Editing a nanobody against the molybdopterin synthase sulfur carrier subunit

A phenylalanine on a β-strand offers its flat, nonpolar ring to a binder at this site, with arginines and a glutamine adding polar groups nearby. The target is the molybdopterin synthase sulfur carrier subunit from Pseudomonadota, and the binder is a 125-residue nanobody. Every structure and binding outcome described here is computed, not measured.

Target sequence: MITLLYFARLREALGTGQEQLAQPASVNTLGALRAHLAQRGGAWAKEMAEGRNLRAAVNQTVATADTPVSDGDEVAFFPPVTGG

Starting nanobody: EVQLVESGGGVVQPGGSLRLSCAASGFTVSDHTMSWVRQAPGKGPEWVSSILSEGDYLLYADSVKGRFTISRDNSKNTLYLQMNSLRPEDTALYYCARDFFPFDDDGGGLSAYHSSQGTLVTVSS

Predicted starting complex, target first:
């Protein structure tokens, strides 16, 4: 299981602050995980879209799309920072 | 008036430890994302660690993960950085910042506040 955390406006937009995800076989990086979540549609598709300025950490360390993700990891997503 | 006052810097040998403090006034530290940022001589600022207001979530730069620990004491309105296993590369002026988020270079409007003073850490043999 991967622990997913969603902060601030992202938590509000998605309607949840935390979930557990059984790691799909094709999801090995943060970028693939983000794409997988976007396939849920609705708010996930909007917020997780590749063009969004979403930021993430894996196990409390700042991560990029290429950062590996493994079973037991904690992945936190932070919303884009906008003025106003 | 918002103020941040750093202390705890000094000269230590490689492998040593220091604990930095950042005393805040004019706001409640638990309501804000608080960060440590350092600036080595002749270099630009480098983000080190943050503690988020939401969930007290901790973030670290890869270069310090496992050696530094960020924390805060809400009863004293103070942010801390415990630095262990110090290396010469950690030599820098360290300052704390309010509302500094390491991802804000992507068009966010975060207004970070920091003092101009900081506390100097020198790691040398």
């Amino acid at each position: 299981m991967i622990t997913l955390l969603y902060f601030a406006r992202l938590r509000e937009a998605l309607g949840t602050g935390q979930e557990q995800l059984a790691q799909p076989a094709s999801v090995n990086t943060l970028g693939a995980l983000r794409a997988h979540l976007a396939q849920r549609g609705g708010a996930w598709a909007k917020e997780m879209a590749e063009g969004r300025n979403l930021r993430a950490a894996v196990n409390q360390t700042v991560a990029t799309a290429d950062t590996p993700v493994s079973d037991g990891d904690e992945v936190a997503f932070f919303p884009p920072v906008t003025g106003g | 008036e918002v103020q941040l006052v750093e202390s705890g810097g000094g000269v230590v040998q490689p492998g040593g430890s220091l604990r930095l403090s950042c005393a805040a006034s004019g706001f409640t530290v638990s309501d804000h994302t608080m960060s440590w940022v350092r600036q080595a001589p002749g270099k630009g600022p480098e983000w080190v660690s943050s503690i988020l207001s939401e969930g007290d979530y901790l973030l670290y730069a890869d270069s310090v993960k496992g050696r530094f620990t960020i924390s805060r004491d809400n009863s004293k309105n103070t942010l801390y950085l415990q630095m262990n296993s110090l290396r010469p590369e950690d030599t820098a002026l360290y300052y704390c910042a309010r509302d500094f988020f390491p991802f804000d270079d992507d068009g966010g409007g975060l207004s970070a506040y920091h003092s101009s003073q900081g506390t100097l850490v020198t790691v040398s043999s």

Residues are numbered sequentially along each chain, without an antibody scheme. At the start, binder L52, Y57, L59, F101 and F103 gather around that phenylalanine, target F78, while binder E54 and D105 form salt bridges with target R11 and R55, respectively. Each step edits the best design so far and is compared with it. Edits carry forward only when the design ranks higher.

Q: Binder G109 has no steady contact with the target. What does G109→D do?

A: The edit is predicted to be neutral. The aspartate finds no partner either, and the hydrogen bond from binder K65 to the backbone of target N59 disappears at no evident cost.

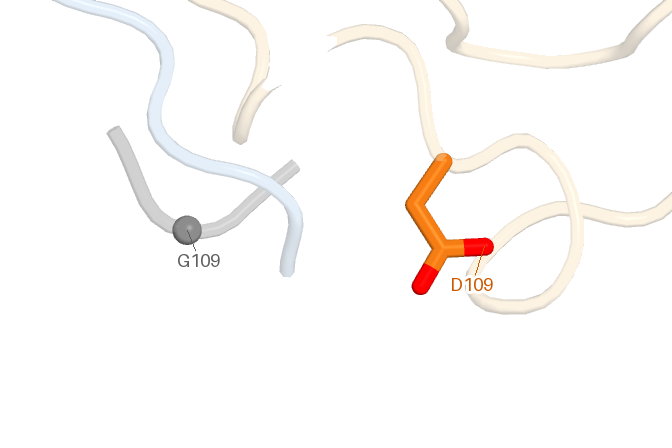
G109→D, with the old binder laid onto the new pose, shows the old residue in gray and the new in orange, while target residues, otherwise blue, are too distant to draw. In every panel, a dashed line is a polar contact in that particular model; the discussion ignores those that don't recur across predictions.

Q: Binder F101 rests against target F78 and V81, while binder G108 and L110 make no lasting contact. How does F101→Y/G108→L/L110→K fare?

A: It ranks about the same. The tyrosine keeps target V81 but leaves F78, the leucine stays free, and the lysine only grazes target G83. Contact between binder position 101 and target F78 seems dispensable.

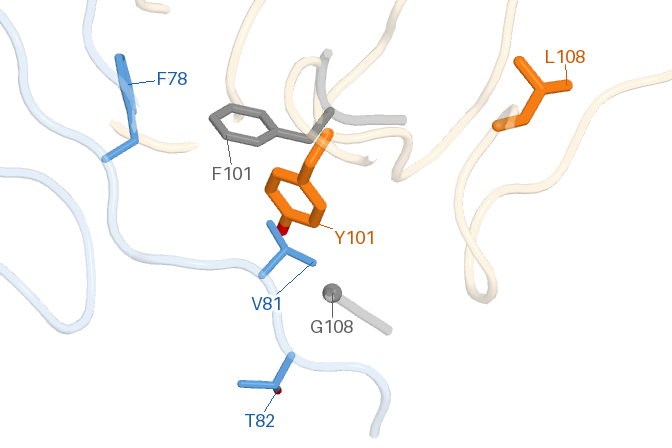
F101→Y/G108→L is shown with target F78, V81 and T82.

Q: Binder Y57 lies against target L5, F7, Q60, A76 and F78 and hydrogen-bonds to E74. Binder D106 and L110 have no steady partners. What follows from Y57→F/D106→Q/L110→F?

A: Predicted affinity decreases, and the binder cannot be placed with confidence. Losing the tyrosine hydroxyl may contribute, but its effect cannot be separated from the other edits.

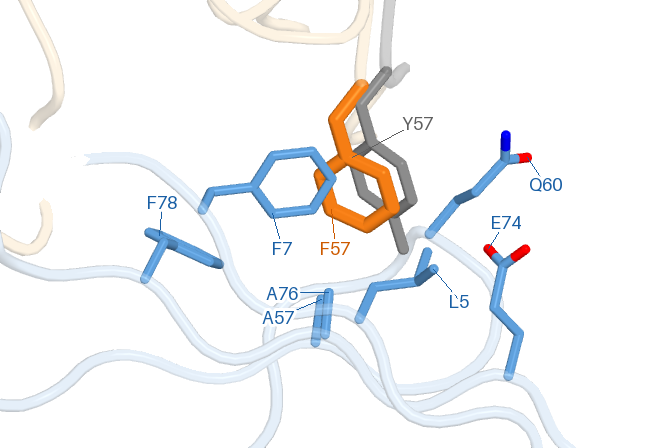
Y57→F is shown among target residues including F7, E74 and F78.

Q: Binder G108 does not engage the target. What about G108→F?

A: The rank is essentially unchanged. The added ring finds no steady contact, and a new salt bridge between binder D104 and target R55 brings no clear gain.

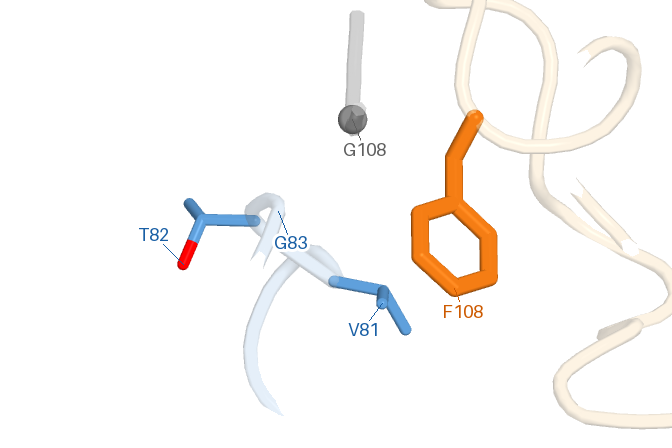
G108→F appears with target V81, T82 and G83, the old binder laid onto the new pose.

Q: Binder Y57 covers the nonpolar patch around target F7 and bonds to E74. What does Y57→H do alone?

A: It is predicted to be deleterious, leaving no reliable pose. Histidine is smaller and more polar, so it probably covers these strand residues less well.

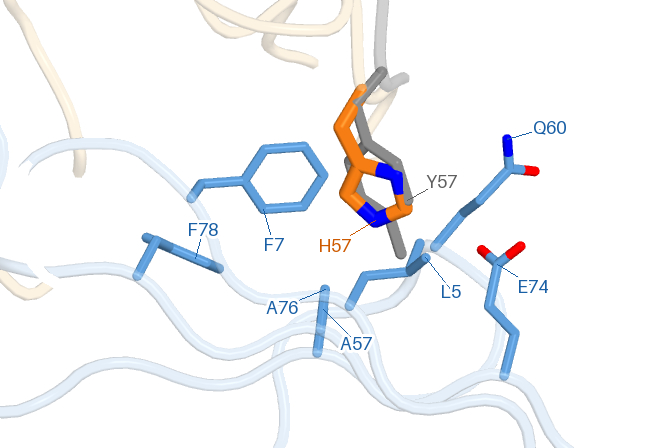
Y57→H is drawn with target residues including L5, F7 and E74.

Q: Binder Y57 sits on that same patch, whereas binder G107 and L110 lack steady contacts. How does Y57→S/G107→D/L110→I compare?

A: The design ranks far lower, and its placement is uncertain. Serine would leave the patch largely uncovered, a plausible cause, although the accompanying edits may contribute.

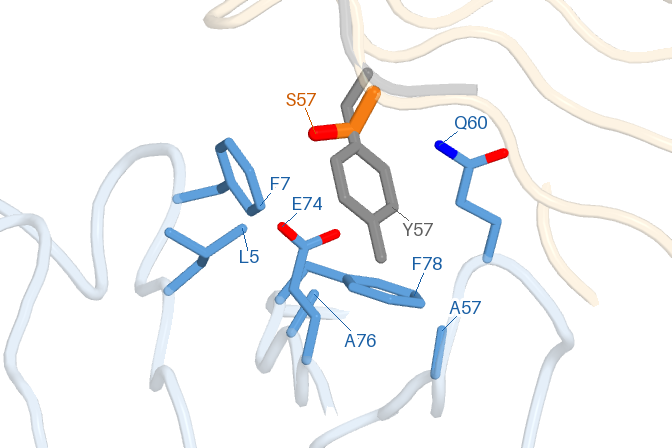
Y57→S is shown with target residues including F7, A76 and F78.

Q: Binder G108 still has no target partner. What happens with G108→T?

A: Predicted affinity holds steady. Threonine makes no lasting contact, like leucine and phenylalanine before it, which suggests a tolerant position outside the interface.

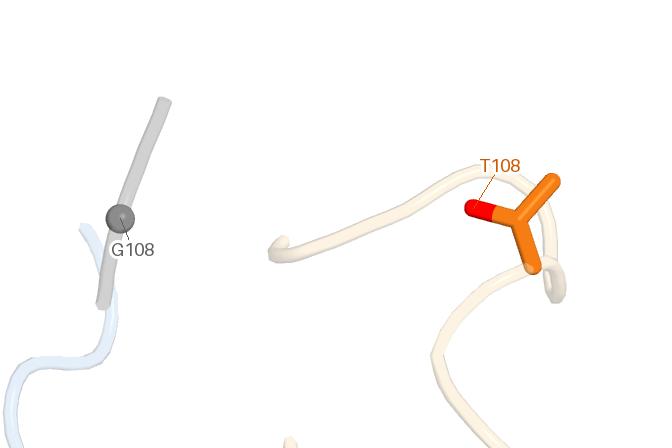
G108→T is shown with the old binder laid onto the new pose and no target residue in range.

Q: Binder L52 touches target F78, and binder L59 touches target Q60 and F78. Binder E54 meets target F7, hydrogen-bonds to the A8 backbone and pairs with R11. What does L52→I/E54→F/L59→S do?

A: Predicted affinity decreases sharply, and no dependable pose emerges. Phenylalanine cannot reproduce the glutamate's polar bonds, and serine offers less nonpolar surface than leucine. Either loss could matter, as could the altered shape at position 52.

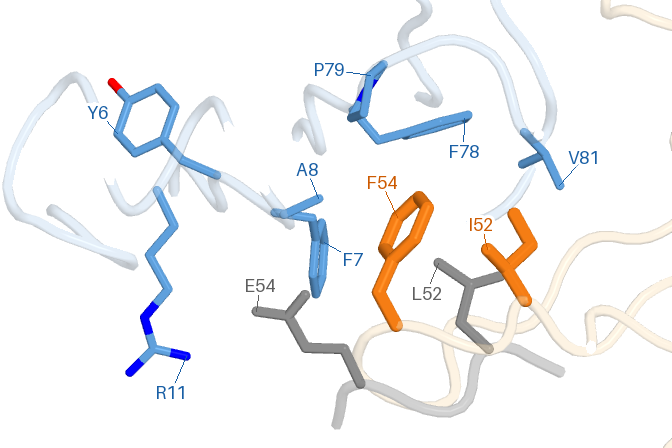
L52→I/E54→F appears with target residues including F7, A8, R11 and F78.

Q: Binder L52 contacts target F78, while binder G55 and D104 have no steady partners. How does L52→F/G55→R/D104→L fare?

A: It ranks higher and becomes the best design so far. The phenylalanine stays on target F78. The arginine lies against target F7 and hydrogen-bonds to Q18 and the G17 backbone, while the leucine reaches target V81 and T82. Binder L59 also gains target T61 and V62.

This broader coverage may explain the gain, though no single edit can be credited. It comes despite lost contacts: binder Y57 with target E74, binder K65 with target N59, and binder F101 with target F78.

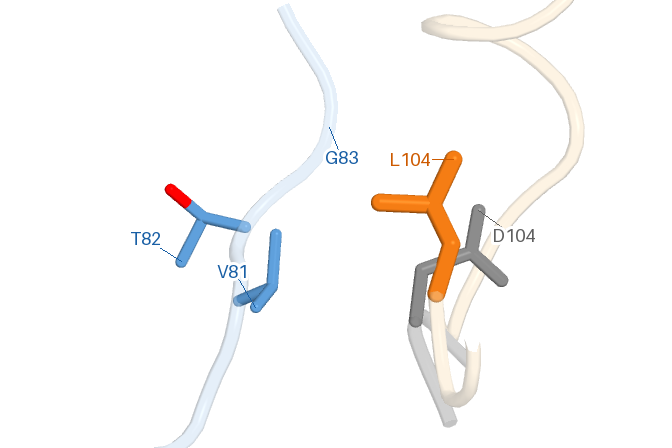
D104→L is shown with target V81, T82 and G83.

Q: Binder L58 only brushes target Q60. What does L58→Y do?

A: The edit is predicted to be strongly deleterious, and the complex is no longer modelled confidently. The slight original contact does not explain so large an effect.

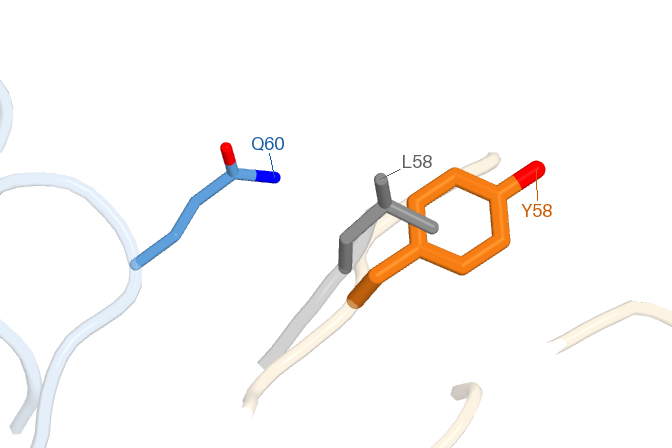
L58→Y is drawn beside target Q60.

Q: Binder L58 grazes target Q60, binder F103 lies against target R55, V62 and F78, and binder L104 meets target V81 and T82. What follows from L58→P/F103→D/L104→P?

A: Together they are predicted to be neutral. Binder P58 settles against target Q60, while binder D103 and P104 make only glancing contacts. Binder Y57 regains its bond to target E74 but leaves F78, and binder L59 loses target T61. Gains may offset losses, but the contacts do not clearly explain this tolerance.

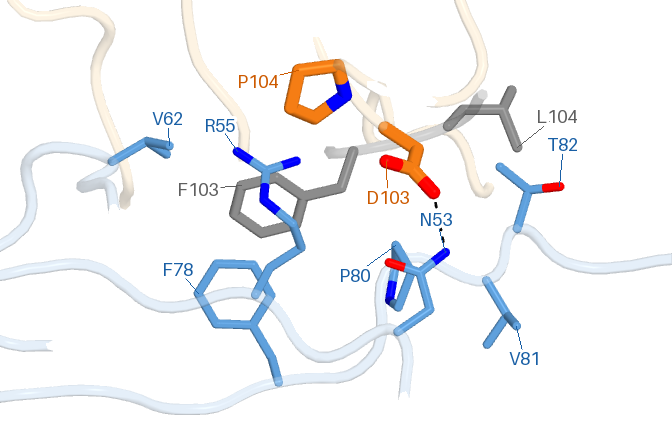
F103→D/L104→P appears with target residues including R55, V62, F78 and V81.

Q: Binder G109 remains without a steady contact. What about G109→R?

A: The design ranks about level. Arginine finds no partner, just as aspartate finds none, so charge here seems to matter little.

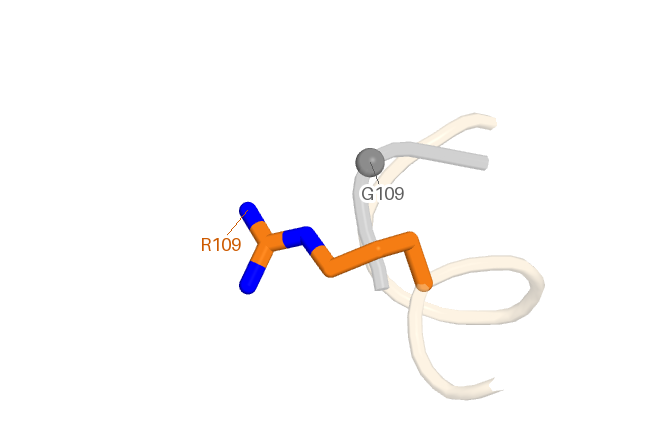
G109→R is shown with the old binder laid onto the new pose and no target residue near enough to draw.

Q: Binder R55 engages target F7, G17 and Q18, binder L59 covers target Q60, T61 and V62, and binder L104 meets target V81 and T82. How does R55→S/L59→Y/L104→Y compare?

A: It ranks much lower, with no trustworthy placement. Serine lacks the arginine's reach, and the tyrosines may be too bulky where leucines fit, but these possibilities are not separated.

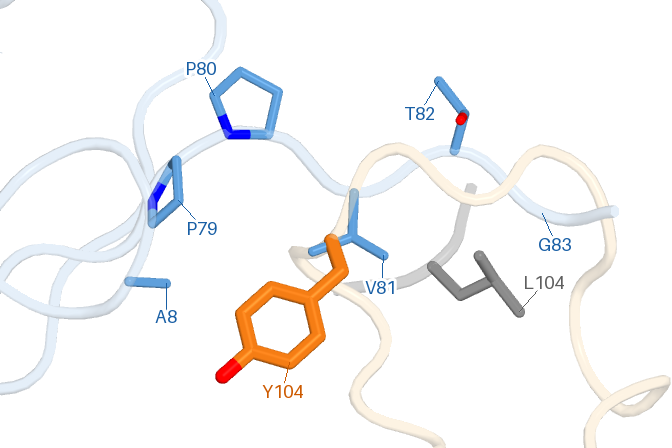
L104→Y, with the variant laid onto the earlier design's pose, appears near target residues including P80, V81 and T82.

Q: Binder F101 now makes no steady target contact. What does F101→G do?

A: Predicted affinity increases greatly, making this the best design so far. Glycine makes no steady contact itself. Binder R55 trades its hydrogen bond to target Q18 for one to the Y6 backbone and rests against G17, although it also nears the like charge of target R11. Removing an unengaged ring may let the binder's loop relax and the interface settle, an indirect effect that the contacts cannot confirm.

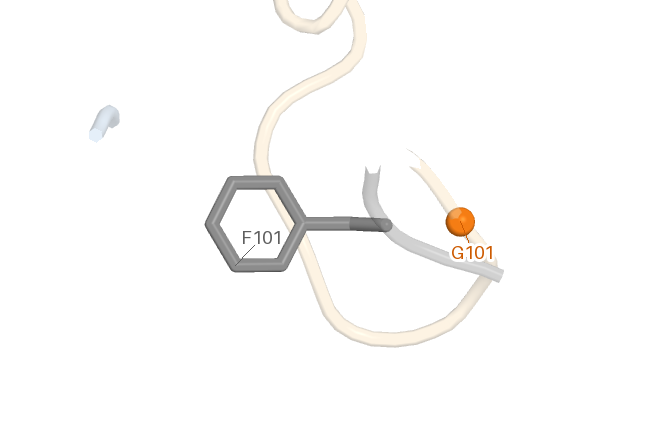
F101→G is shown with the old binder laid onto the new pose and no target residue close by.

Q: Binder Y57 covers target L5, F7, Q60, A76 and F78, binder L59 spans target Q60 to V62, and binder D106 skims target V81. What happens with Y57→L/L59→T/D106→E?

A: The combination is predicted to be highly deleterious. The leucine keeps only target F7 and F78, the threonine merely brushes target A57 and Q60, and the glutamate still skims V81. Thinner packing from the smaller side chains at 57 and 59 is the likely cause.

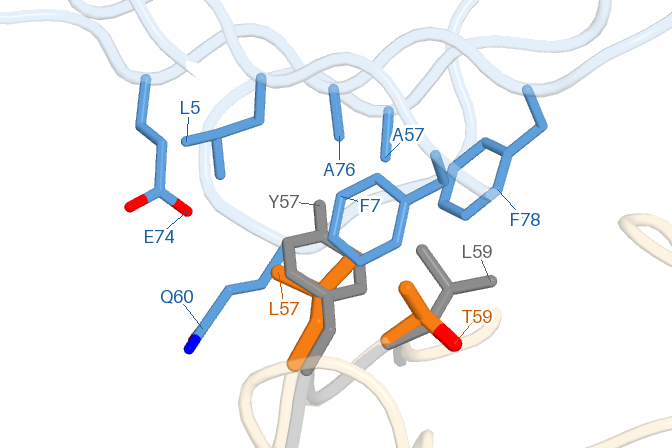
Y57→L/L59→T is drawn with target residues including F7, A57, Q60 and F78.

Q: Binder L58 makes only light contact with target Q60. How does L58→H fare?

A: Predicted affinity is about unchanged. Histidine touches the same glutamine just as lightly, so leucine itself appears not to be required.

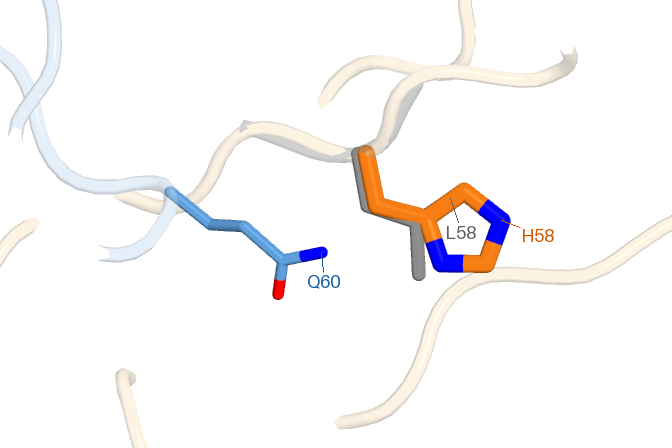
L58→H is shown beside target Q60.

Q: Binder F103 now nestles among target R55, A56, A57, V62 and F78. What does F103→V do?

A: The design ranks far lower. Valine makes no steady contact, and the pose shifts. Binder Y57 leaves target F78 as binder L59 reaches it, binder F52 gains target F7, and binder Y60 forms a backbone hydrogen bond with target V62. The ring probably helps seat this design. That need may depend on context, since F103→D is tolerated alongside two proline edits while F101 is present.

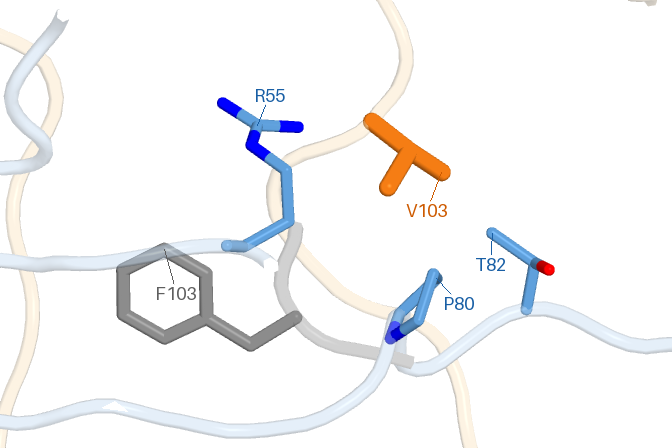
F103→V appears with target R55, P80 and T82, the old binder laid onto the new pose.

Q: Binder L58 still just grazes target Q60. What does L58→P do on its own?

A: A large decrease in predicted affinity follows. Proline presses against target Q60, and binder Y57 and Y60 gain hydrogen bonds to target E74 and V62, respectively. However, binder R55 loses its bond to target Y6 and its packing against G17. Proline may distort the backbone and disturb the arrangement that arrives with F101→G, which would fit its tolerance in the earlier combination.

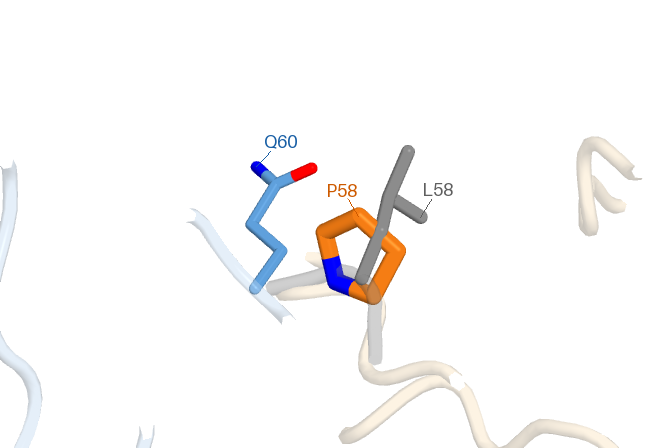
L58→P is drawn with target Q60.

Q: Binder E54 engages target F7, A8 and R11, binder Y57 covers the patch around target F7 and F78, and binder L104 now only brushes target V81. How does E54→F/Y57→F/L104→T compare?

A: It is predicted to be strongly deleterious. Binder F57 still packs broadly, but binder F54 keeps only target F7, and the threonine has no steady partner. Binder R55 also loses target Y6 and F7. Loss of the polar bonds at binder positions 54 and 55 is a plausible reason, though no edit is isolated.

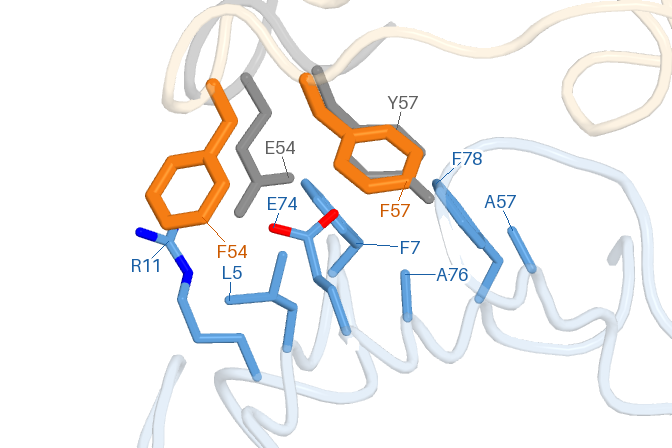
E54→F/Y57→F appears with target residues including F7, R11, E74 and F78.

The best design overall carries L52→F/G55→R/F101→G/D104→L. It ranks far higher than the start, and its interface is predicted with moderate confidence.

Final nanobody: EVQLVESGGGVVQPGGSLRLSCAASGFTVSDHTMSWVRQAPGKGPEWVSSIFSERDYLLYADSVKGRFTISRDNSKNTLYLQMNSLRPEDTALYYCARDFGPFLDDGGGLSAYHSSQGTLVTVSS

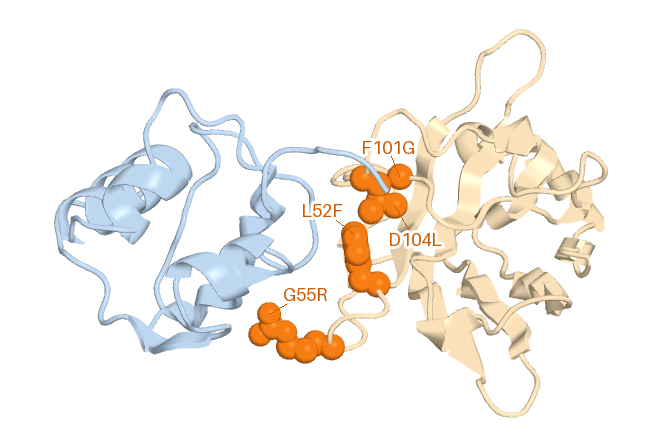
The whole final complex shows the target in pale blue and the binder in pale orange, with side chains that differ from the start as orange spheres.

The predictions favor a binder that covers the target's strands around F7, V62 and F78 with aromatic and aliphatic side chains: tyrosine at 57, phenylalanine at 52 and 103, and leucine at 59. Single edits support Y57 and, in the final design, F103. Support for F52 and L59, and for L104 near target V81, comes only from combinations.

Beside that patch, the predictions favor binder E54 pairing with target R11 and binder R55 reaching the target backbone at Y6 and G17, again on evidence from combined edits. They prefer glycine to phenylalanine at binder position 101 and are indifferent to the edits tried at 108 and 109. They argue against shrinking binder residues 57 or 59, putting valine at 103, trading the charge at 54 for a ring, or placing tyrosine or proline at 58, even though that position scarcely meets the target.